# An antibody Fv against an HTH HARE-type domain

The starting design was an antibody Fv set against an HTH HARE-type domain-containing protein from Bacteroidota, possibly one domain of a longer chain.

Target: MLNKLTLHEAIIEVLESKPGKKATTQEIASEINSKKLYIRKDKQQLPAYQVMMRTKLAKGRYHHLFDFMEPDIVKLKNIYTLK

Starting design: VH: QVQLVQSGAEVKKPGASVKVSCKASGYKIGDGSISWVRQAPGQGLEWMGVINNDDTTKYAQKLQGRVTMTTDTSTSTAYMELRSLRSDDTAVYYCARVFYSSFGVWGQGTTVTVSS VL: DIQMTQSPSSLSASVGDRVTITCRASEDIDKYLSWYQQKPGKAPKLLIYAADFVRTGVPSRFSGSGSGTDFTLTISSLQPEDFATYYCQQGYSPPTFGQGTKLEIK

Computed backbone of the complex, before any changes:
């Protein structure tokens, strides 16, 4: 198997390491690519818009995991004891 | 591939302290938060606290004042120290990497036995 | 503290059975609920997070559902390797765990 994480799990892993548990879609995509946390089937670099598509759109499937703050910031919706 | 490897079993007397280590491989300790969870013999799981990648901490209320969690990023190792031990601190102690609001990767556990 | 109550505390089932385990929170925890499997002498293993997301690498026979205060873990066709104790955990406030459900295979 090529990927150990799904795309949304890779996004979670990136956000866990960030101040405020948030980052831009470009920062997230860049870190996923550089650390190879998720590799597309076509092996091309993950673009920032696919991070936006997964976190903001996808028919709301992932809105429980992420907040999207316009224009391009994704924040992890983990409210457990670390606040 | 992420792994957490903990230090070996400890036998302590009441009043002593114990310091358990948790070494990360496959990622740097500074890339996430580490929680500590313990399990007394035959009992369930009890959260002890968390240390974040910026070294801020939060401890379970019942342990406040007796526990300290630290990291050493140069060795990719987290530590949990529990002081003023008593017999009901006998447990297996786990470190775990925080994932969302869950614990995604766990160490193998460290048995700490507190007896006279 | 948010108390998590699991039921049943233990059960026996046969290979191939559909098994459900429930977890009830003392207050609304939205979907901040996780399920773990623990085998004797081993650390817990994350199965389900955010109430219904299956962790990568966990067999598809495991599923979770619920929100608010009532949550369910389901094993659709029990396998011999599923003998274990199962725990729920809330992540809405300082984490607390259910008391566990011991699943024995007949």
């Amino acid at each position: 198997m090529l990927n150990k994480l799904t795309l949304h799990e890779a996004i979670i892993e990136v956000l866990e390491s960030k101040p405020g548990k948030k980052a831009t879609t470009q920062e997230i995509a860049s870190e996923i690519n550089s650390k190879k946390l998720y590799i597309r089937k076509d092996k091309q670099q993950l673009p920032a818009y696919q991070v936006m598509m997964r976190t903001k759109l996808a028919k709301g499937r992932y809105h429980h995991l992420f907040d999207f703050m316009e224009p391009d910031i994704v924040k992890l919706k983990n409210i457990y004891t670390l606040k | 591939q992420v792994q957490l490897v903990q230090s070996g079993a400890e036998v302590k007397k009441p009043g002593a302290s114990v310091k358990v280590s948790c070494k990360a491989s496959g990622y740097k300790i500074g890339d996430g938060s580490i929680s500590w969870v313990r399990q007394a013999p035959g009992q369930g799981l009890e959260w002890m606290g968390v240390i974040n990648n910026d070294d801020t901490t939060k401890y379970a209320q019942k342990l406040q004042g007796r526990v300290t969690m630290t990291t050493d990023t140069s060795t990719s190792t987290a530590y949990m120290e529990l002081r003023s031990l008593r017999s009901d601190d006998t447990a297996v102690y786990y470190c775990a990497r925080v994932f969302y609001s869950s614990f995604g990767v766990w160490g193998q556990g460290t048995t700490v036995t507190v007896s006279s | 503290d948010i108390q998590m109550t699991q039921s049943p505390s233990s059960l026996s089932a046969s290979v191939g059975d559909r098994v459900t385990i429930t977890c009830r929170a003392s207050e609304d925890i939205d979907k901040y609920l996780s399920w773990y499997q623990q085998k004797p002498g081993k650390a817990p293993k994350l199965l389900i997070y955010a109430a219904d997301f299956v962790r990568t690498g966990v067999p598809s026979r495991f599923s979770g559902s619920g929100s608010g205060t009532d949550f369910t873990l389901t094993i659709s066709s029990l396998q011999p390797e599923d003998f274990a104790t199962y725990y729920c955990q809330q992540g809405y406030s300082p984490p607390t765990f259910g008391q566990g459900t011991k699943l024995e295979i007949k």

Numbering runs sequentially along each chain, not by an antibody convention. Binder residues carry the label VH or VL, and unlabelled residues belong to the target.

CDR-H3 lay at the centre of the interface. VH F99 rested against the target helix bearing E9, I12 and E13, VH R97 formed a salt bridge with E13, and VH Y100 reached L65, L76 and K77. Alongside, VL Y49, VL F53 and VL T56 covered a surface running from K4 through H8 and E9 to Y62 and L65, while both chains met the target loop holding I79 and Y80. All structures and binding effects described here came from calculation rather than experiment.

## Trial 1: VH D31T and VH S33K

In CDR-H1, VH D31 formed a salt bridge with target K35, and VH S33 grazed K21. With both mutated, predicted affinity fell below that of the starting design.

The variant could not be placed reliably on the target. Removing a carboxylate and adding a lysine near two target lysines may have spoiled the charge match, but this trial alone could not apportion the loss.

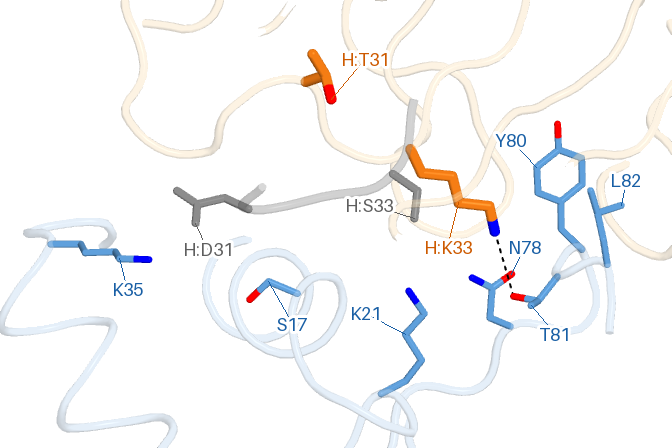
VH D31T and VH S33K near target S17, K21, K35 and Y80, with old side chains in gray, new ones in orange and target residues in blue. In every panel, a dashed line is a polar contact in that particular model; the text goes by what most predictions agree on, which may be fewer bonds.

## Trial 2: VH S33K

The serine that brushed K21 was now changed on its own. Judged against the starting design, the variant's modelled hold on the target was far looser.

Again no dependable pose emerged. A long, positive side chain beside K21 plausibly brought both crowding and repulsion. Why the penalty had been smaller in the company of VH D31T remained unexplained.

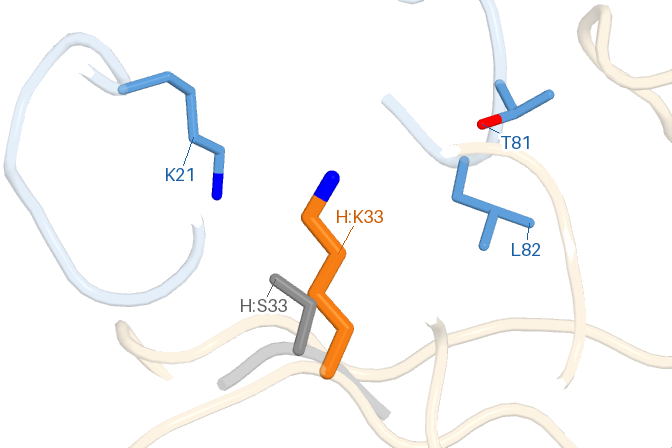
VH S33K with target K21, T81 and L82.

## Trial 3: VL D30N

VL D30, in CDR-L1, made only glancing contact with target H64. On exchanging it for asparagine, predicted binding held steady.

The amide kept no consistent contact, suggesting that the charge at this peripheral position had contributed little. The starting design was retained.

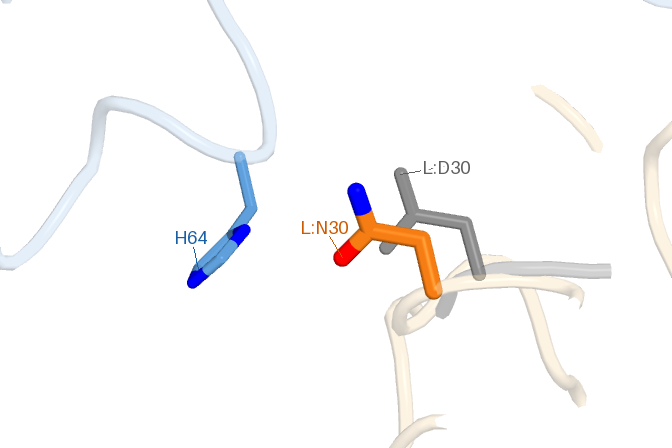
VL D30N beside target H64.

## Trial 4: VH S101V

VH S101, in CDR-H3, lay against target Y80. The valine variant was expected to bind more strongly than the starting design, and it became the best design so far.

Valine contacted N78, I79 and L82, while Y80 now met VH V50 and VH N52. VH Y100 gained packing with H64 but lost L76 and its backbone hydrogen bond to N78, and VH F99 lost E9. A branched, nonpolar side chain probably suited the loop's isoleucine and leucine better than a hydroxyl had, enough to outweigh those losses.

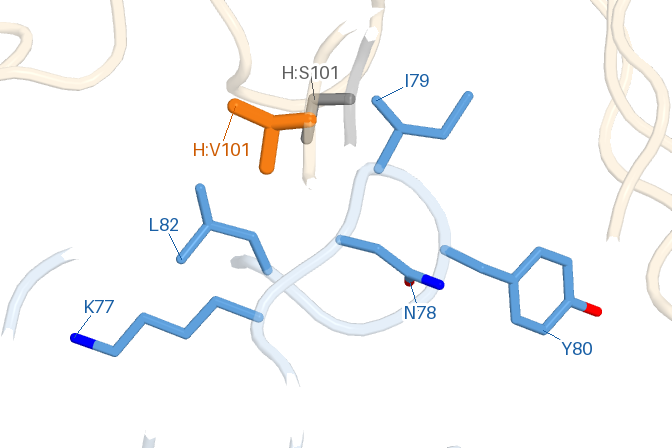
VH S101V with target N78, I79, Y80 and L82.

## Trial 5: VH D31E and VH Y100F

At this stage VH D31 shared a main-chain hydrogen bond with target S17. VH Y100 lay against H64, L65 and K77, hydrogen-bonding to the backbone of H64 and, through its own backbone, to E16. Relative to the best design so far, the two mutations raised computed affinity, and both were carried forward.

The longer VH E31 formed a salt bridge with K35. VH F100 gave up the bond to H64 but kept the one to E16 and nestled among L65, L76 and K77. Nearby, VH F99 picked up E9 and E13, while VH V101 lost N78. Either the ion pair or a less polar ring among leucines could have accounted for the gain.

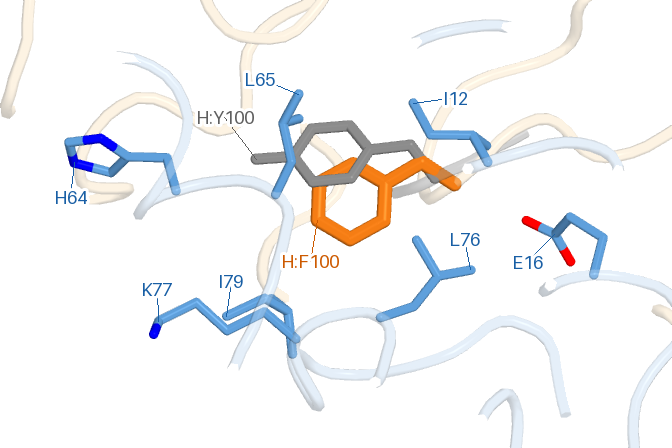
VH Y100F with target E16, H64, L65, L76 and K77.

## Trial 6: VL D30S and VL S93A

VL D30 now hydrogen-bonded to target H64, and VL S93, in CDR-L3, skimmed Y80. The double mutant's predicted grip was neither firmer nor looser than that of the best design so far.

Serine only brushed H64, and alanine remained at the fringe of Y80. The lost hydrogen bond was apparently dispensable, as exposed ones often are when water can replace them. Neither mutation was kept.

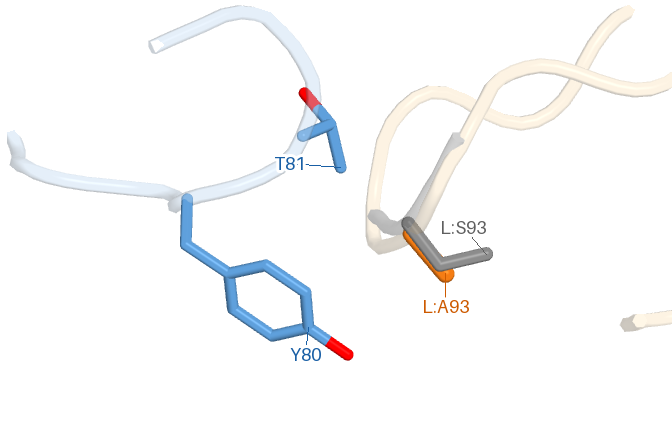
VL S93A near target Y80 and T81.

## Trial 7: VH F99G and VL Y32F

VH F99 covered target E9, I12 and E13. VL Y32, in CDR-L1, touched H64 and I79 and hydrogen-bonded to the backbone of H64. With these two mutations, modelled binding deteriorated sharply.

No trustworthy complex was obtained. Glycine removed an entire ring from the helix face and probably made CDR-H3 more flexible. That seemed the larger disturbance, although the loss of the tyrosine hydroxyl was not tested separately.

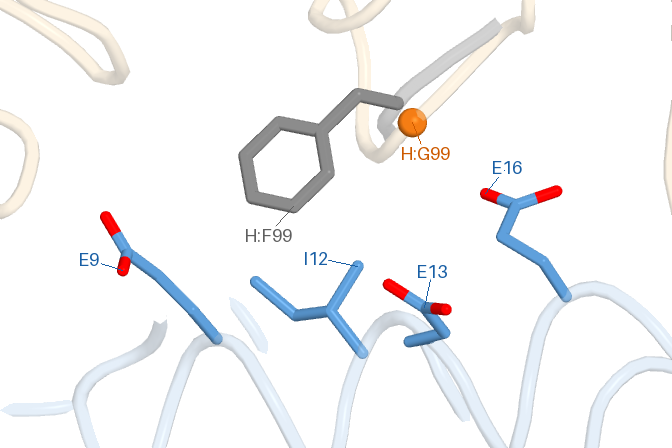
VH F99G with target E9, I12, E13 and E16.

## Trial 8: VL F53V

The ring of VL F53, in CDR-L2, sat among target H8, R61, Y62 and L65. The valine variant was expected to bind far more weakly than the best design so far.

Its position on the target was uncertain, but this single mutation located the cause. Valine, though hydrophobic, presumably lacked the reach and flat face needed to span histidine, arginine and tyrosine side chains.

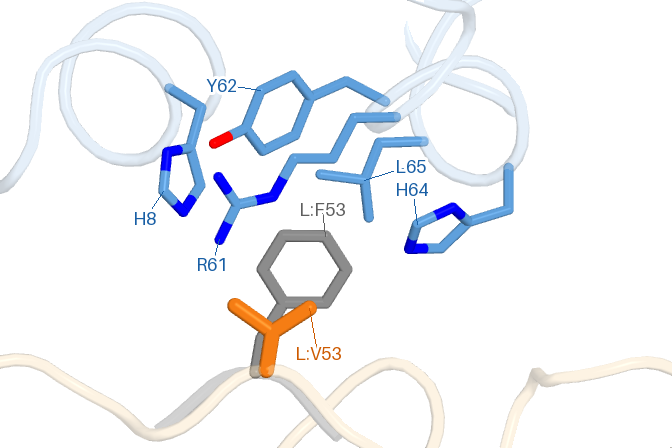
VL F53V with target H8, R61, Y62 and L65.

## Trial 9: VH N52P and VH F99W

VH N52, in CDR-H2, had no persistent target contact, whereas VH F99 lay across E9, I12 and E13. Together the mutations raised predicted affinity, giving a new best design so far.

Tryptophan kept the packing with E9 and I12 and added a hydrogen bond to E13, a natural use of the indole NH on an acidic helix. Proline made no lasting contact but may have shaped its loop, since VH D54 gained a hydrogen bond to the backbone of G20. VH V101 also picked up N78 and L82, while VL Y32 lost I79. The credit could not be divided between the two mutations.

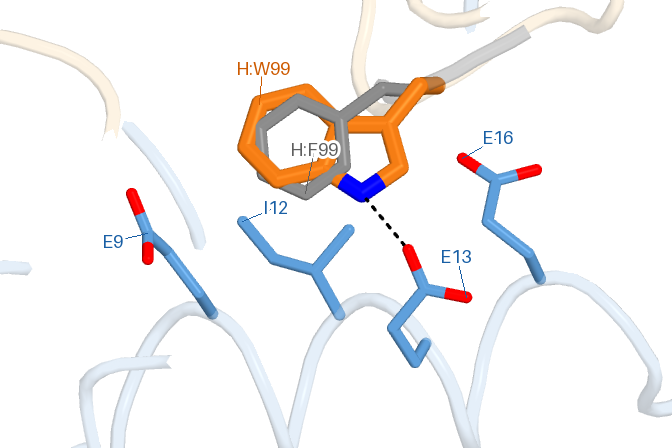
VH F99W with target E9, I12, E13 and E16.

## Trial 10: VH G30T and VH E31Y

In CDR-H1, VH G30 had no regular partner, and VH E31 by now only grazed target E16 and S17. Judged against the best design so far, the variant's computed hold was about as firm.

Threonine brushed E16 and S17, and tyrosine found no stable contact. Hydrogen bonds from VH S33 to K21 and VH D54 to G20 disappeared, as did the contact of VH V101 with L82, so the contacts did not explain the even result. The mutations were not adopted.

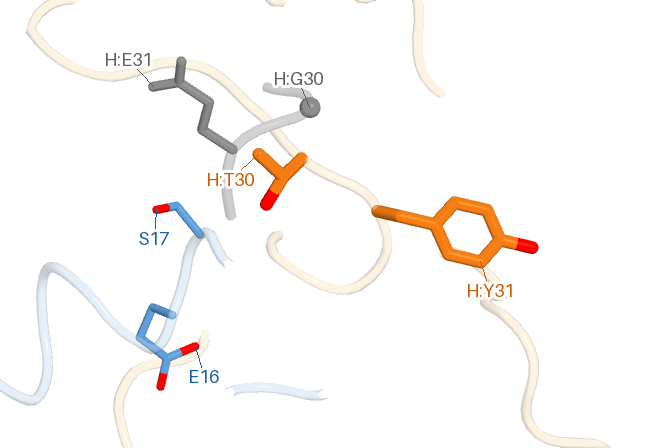
VH G30T and VH E31Y near target E16 and S17, with the earlier binder laid onto the new pose.

## Trial 11: VH W99M and VL D30Y

VH W99 rested on target E9 and I12 and hydrogen-bonded to E13, while VL D30 hydrogen-bonded to H64. When both were replaced, predicted binding deteriorated.

Methionine retained only I12, and tyrosine settled on no target residue. VL T56 gained a hydrogen bond to the backbone of T6, but VH V101 lost L82. Because VL position 30 had tolerated smaller substitutes, the missing indole was the likelier cause, though a cost from the bulky tyrosine could not be excluded.

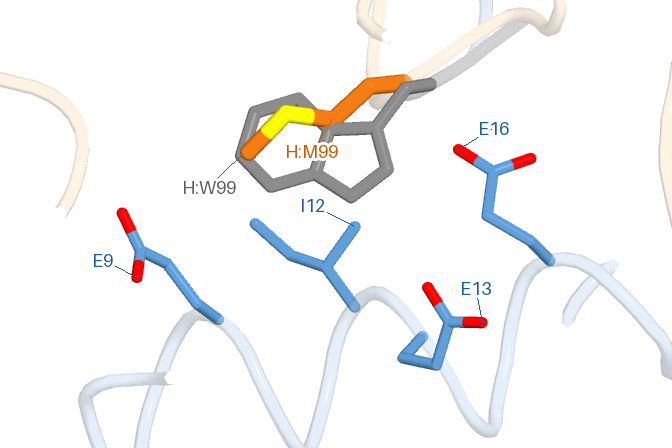
VH W99M with target E9, I12, E13 and E16.

## Trial 12: VH F100R and VL T56Y

VH F100 touched target H64, L65 and K77, with its backbone bonded to E16. VL T56, in CDR-L2, lay against K4 and L5 and hydrogen-bonded to E9 through both side chain and backbone. The variant was expected to show weaker binding than the best design so far.

Yet its contacts were extensive. Arginine lay along I12, L65 and L76, kept the E16 bond and hydrogen-bonded to the backbones of H64 and I79. Tyrosine spread over N3 through T6 and bonded to the backbone of N3, but lost the side-chain bond to E9. That loss, or the cost of burying a charge among aliphatic residues, may have outweighed the additions.

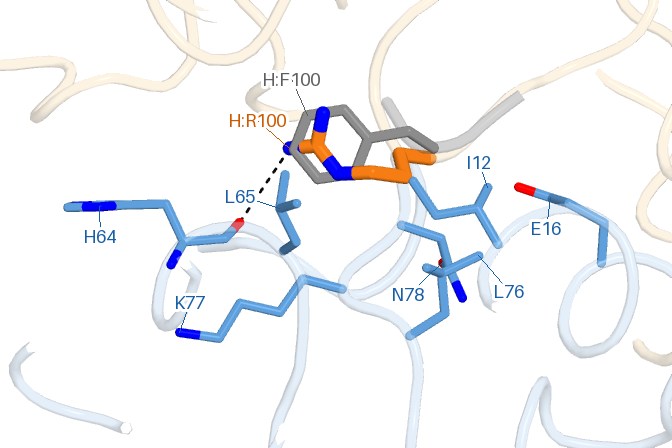
VH F100R with target I12, E16, H64, L65 and L76.

## Trial 13: VH G32V and VL Y49K

VH G32, in CDR-H1, lightly touched target E16. The framework residue VL Y49 lay against H8, E9 and L65 and hydrogen-bonded to the first two. Relative to the best design so far, the pair greatly lowered computed affinity.

The binding mode could not be established. Lysine might have complemented E9 in charge, but could hardly have replaced a ring that supplied both packing and hydrogen bonds. Valine in place of glycine may also have strained CDR-H1.

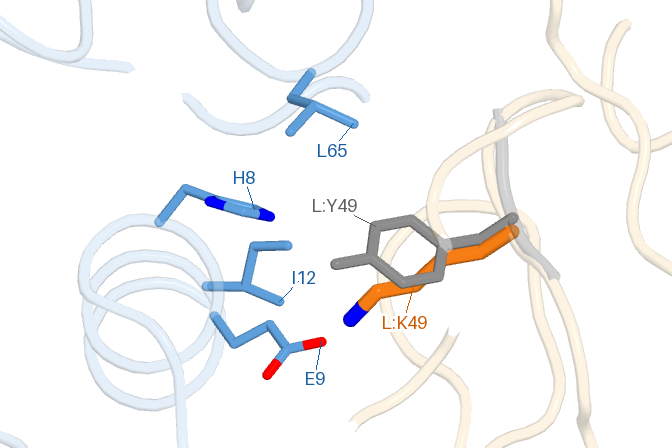
VL Y49K with target H8, E9, I12 and L65, the variant laid onto the earlier design's pose.

## Trial 14: VH N53D and VL F53I

VH N53, in CDR-H2, hydrogen-bonded to target K21 and the backbones of E16 and K18. VL F53 occupied its patch of H8, R61, Y62 and L65. The double mutant's modelled hold was far looser than that of the best design so far.

Aspartate formed a salt bridge with K21 but lost the backbone bonds, probably because it cannot donate as an amide does. Isoleucine reached only L65. VH S33 also lost its bond to K21, and VL Y49 its packing with H8. The result echoed VL F53V, although both mutations may have contributed.

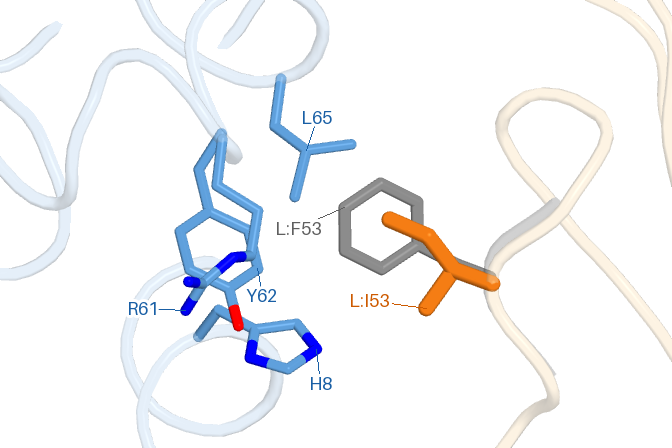
VL F53I with target H8, R61, Y62 and L65.

## Trial 15: VL G91W and VL P95L

In CDR-L3, VL G91 just reached target L82, and VL P95 rested against I79. With the larger side chains, predicted binding declined.

Tryptophan took over the contact with I79, and leucine made no sustained contact. VH F100 gained L76, but VH S33, VH N53 and VH D54 lost hydrogen bonds to K21, K18 and G20, respectively. The added bulk, or the loss of proline's rigidity, may have shifted how the Fv sat.

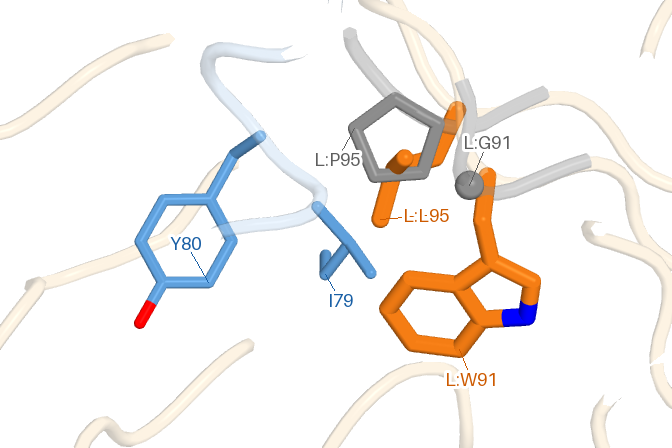
VL G91W and VL P95L with target I79 and Y80.

## The final design

The best design overall came from trial 9. It carried D31E, N52P, F99W, Y100F and S101V, all in VH. It was predicted to bind far more strongly than the start, with a confidently modelled interface.

Final design: VH: QVQLVQSGAEVKKPGASVKVSCKASGYKIGEGSISWVRQAPGQGLEWMGVIPNDDTTKYAQKLQGRVTMTTDTSTSTAYMELRSLRSDDTAVYYCARVWFVSFGVWGQGTTVTVSS VL: DIQMTQSPSSLSASVGDRVTITCRASEDIDKYLSWYQQKPGKAPKLLIYAADFVRTGVPSRFSGSGSGTDFTLTISSLQPEDFATYYCQQGYSPPTFGQGTKLEIK

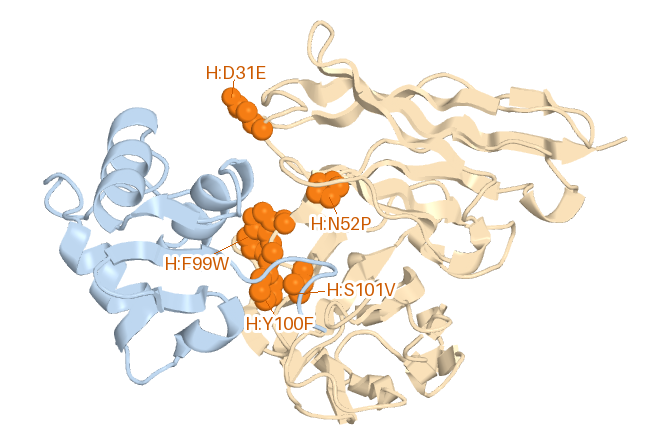
The whole final complex, with the target in pale blue, the binder in pale orange and side chains that differ from the start as orange spheres.

## What the target wanted from a binder

The predictions favored a hydrophobic tip on CDR-H3. The best design paired tryptophan at VH 99 with target E9, I12 and E13, phenylalanine at VH 100 with H64, L65 and K77, and valine at VH 101 with N78, I79 and L82. Of these, only the valine's benefit was isolated. On the light chain, they favored an aromatic ring at VL 53 for the patch around Y62.

Less directly, they supported keeping tyrosine at VL 49 and threonine at VL 56 to hydrogen-bond with E9, and asparagine at VH 53 to engage the backbone of E16 and K18. VH 30, VH 31, VL 30 and VL 93 appeared more forgiving.

The clearest things to avoid were lysine at VH 33, beside target K21, and a branched aliphatic residue at VL 53. Variants that stripped the ring from VH 99, put a charge at VH 100 or enlarged side chains in CDR-L3 were also predicted to bind less well, though each involved a pair of mutations.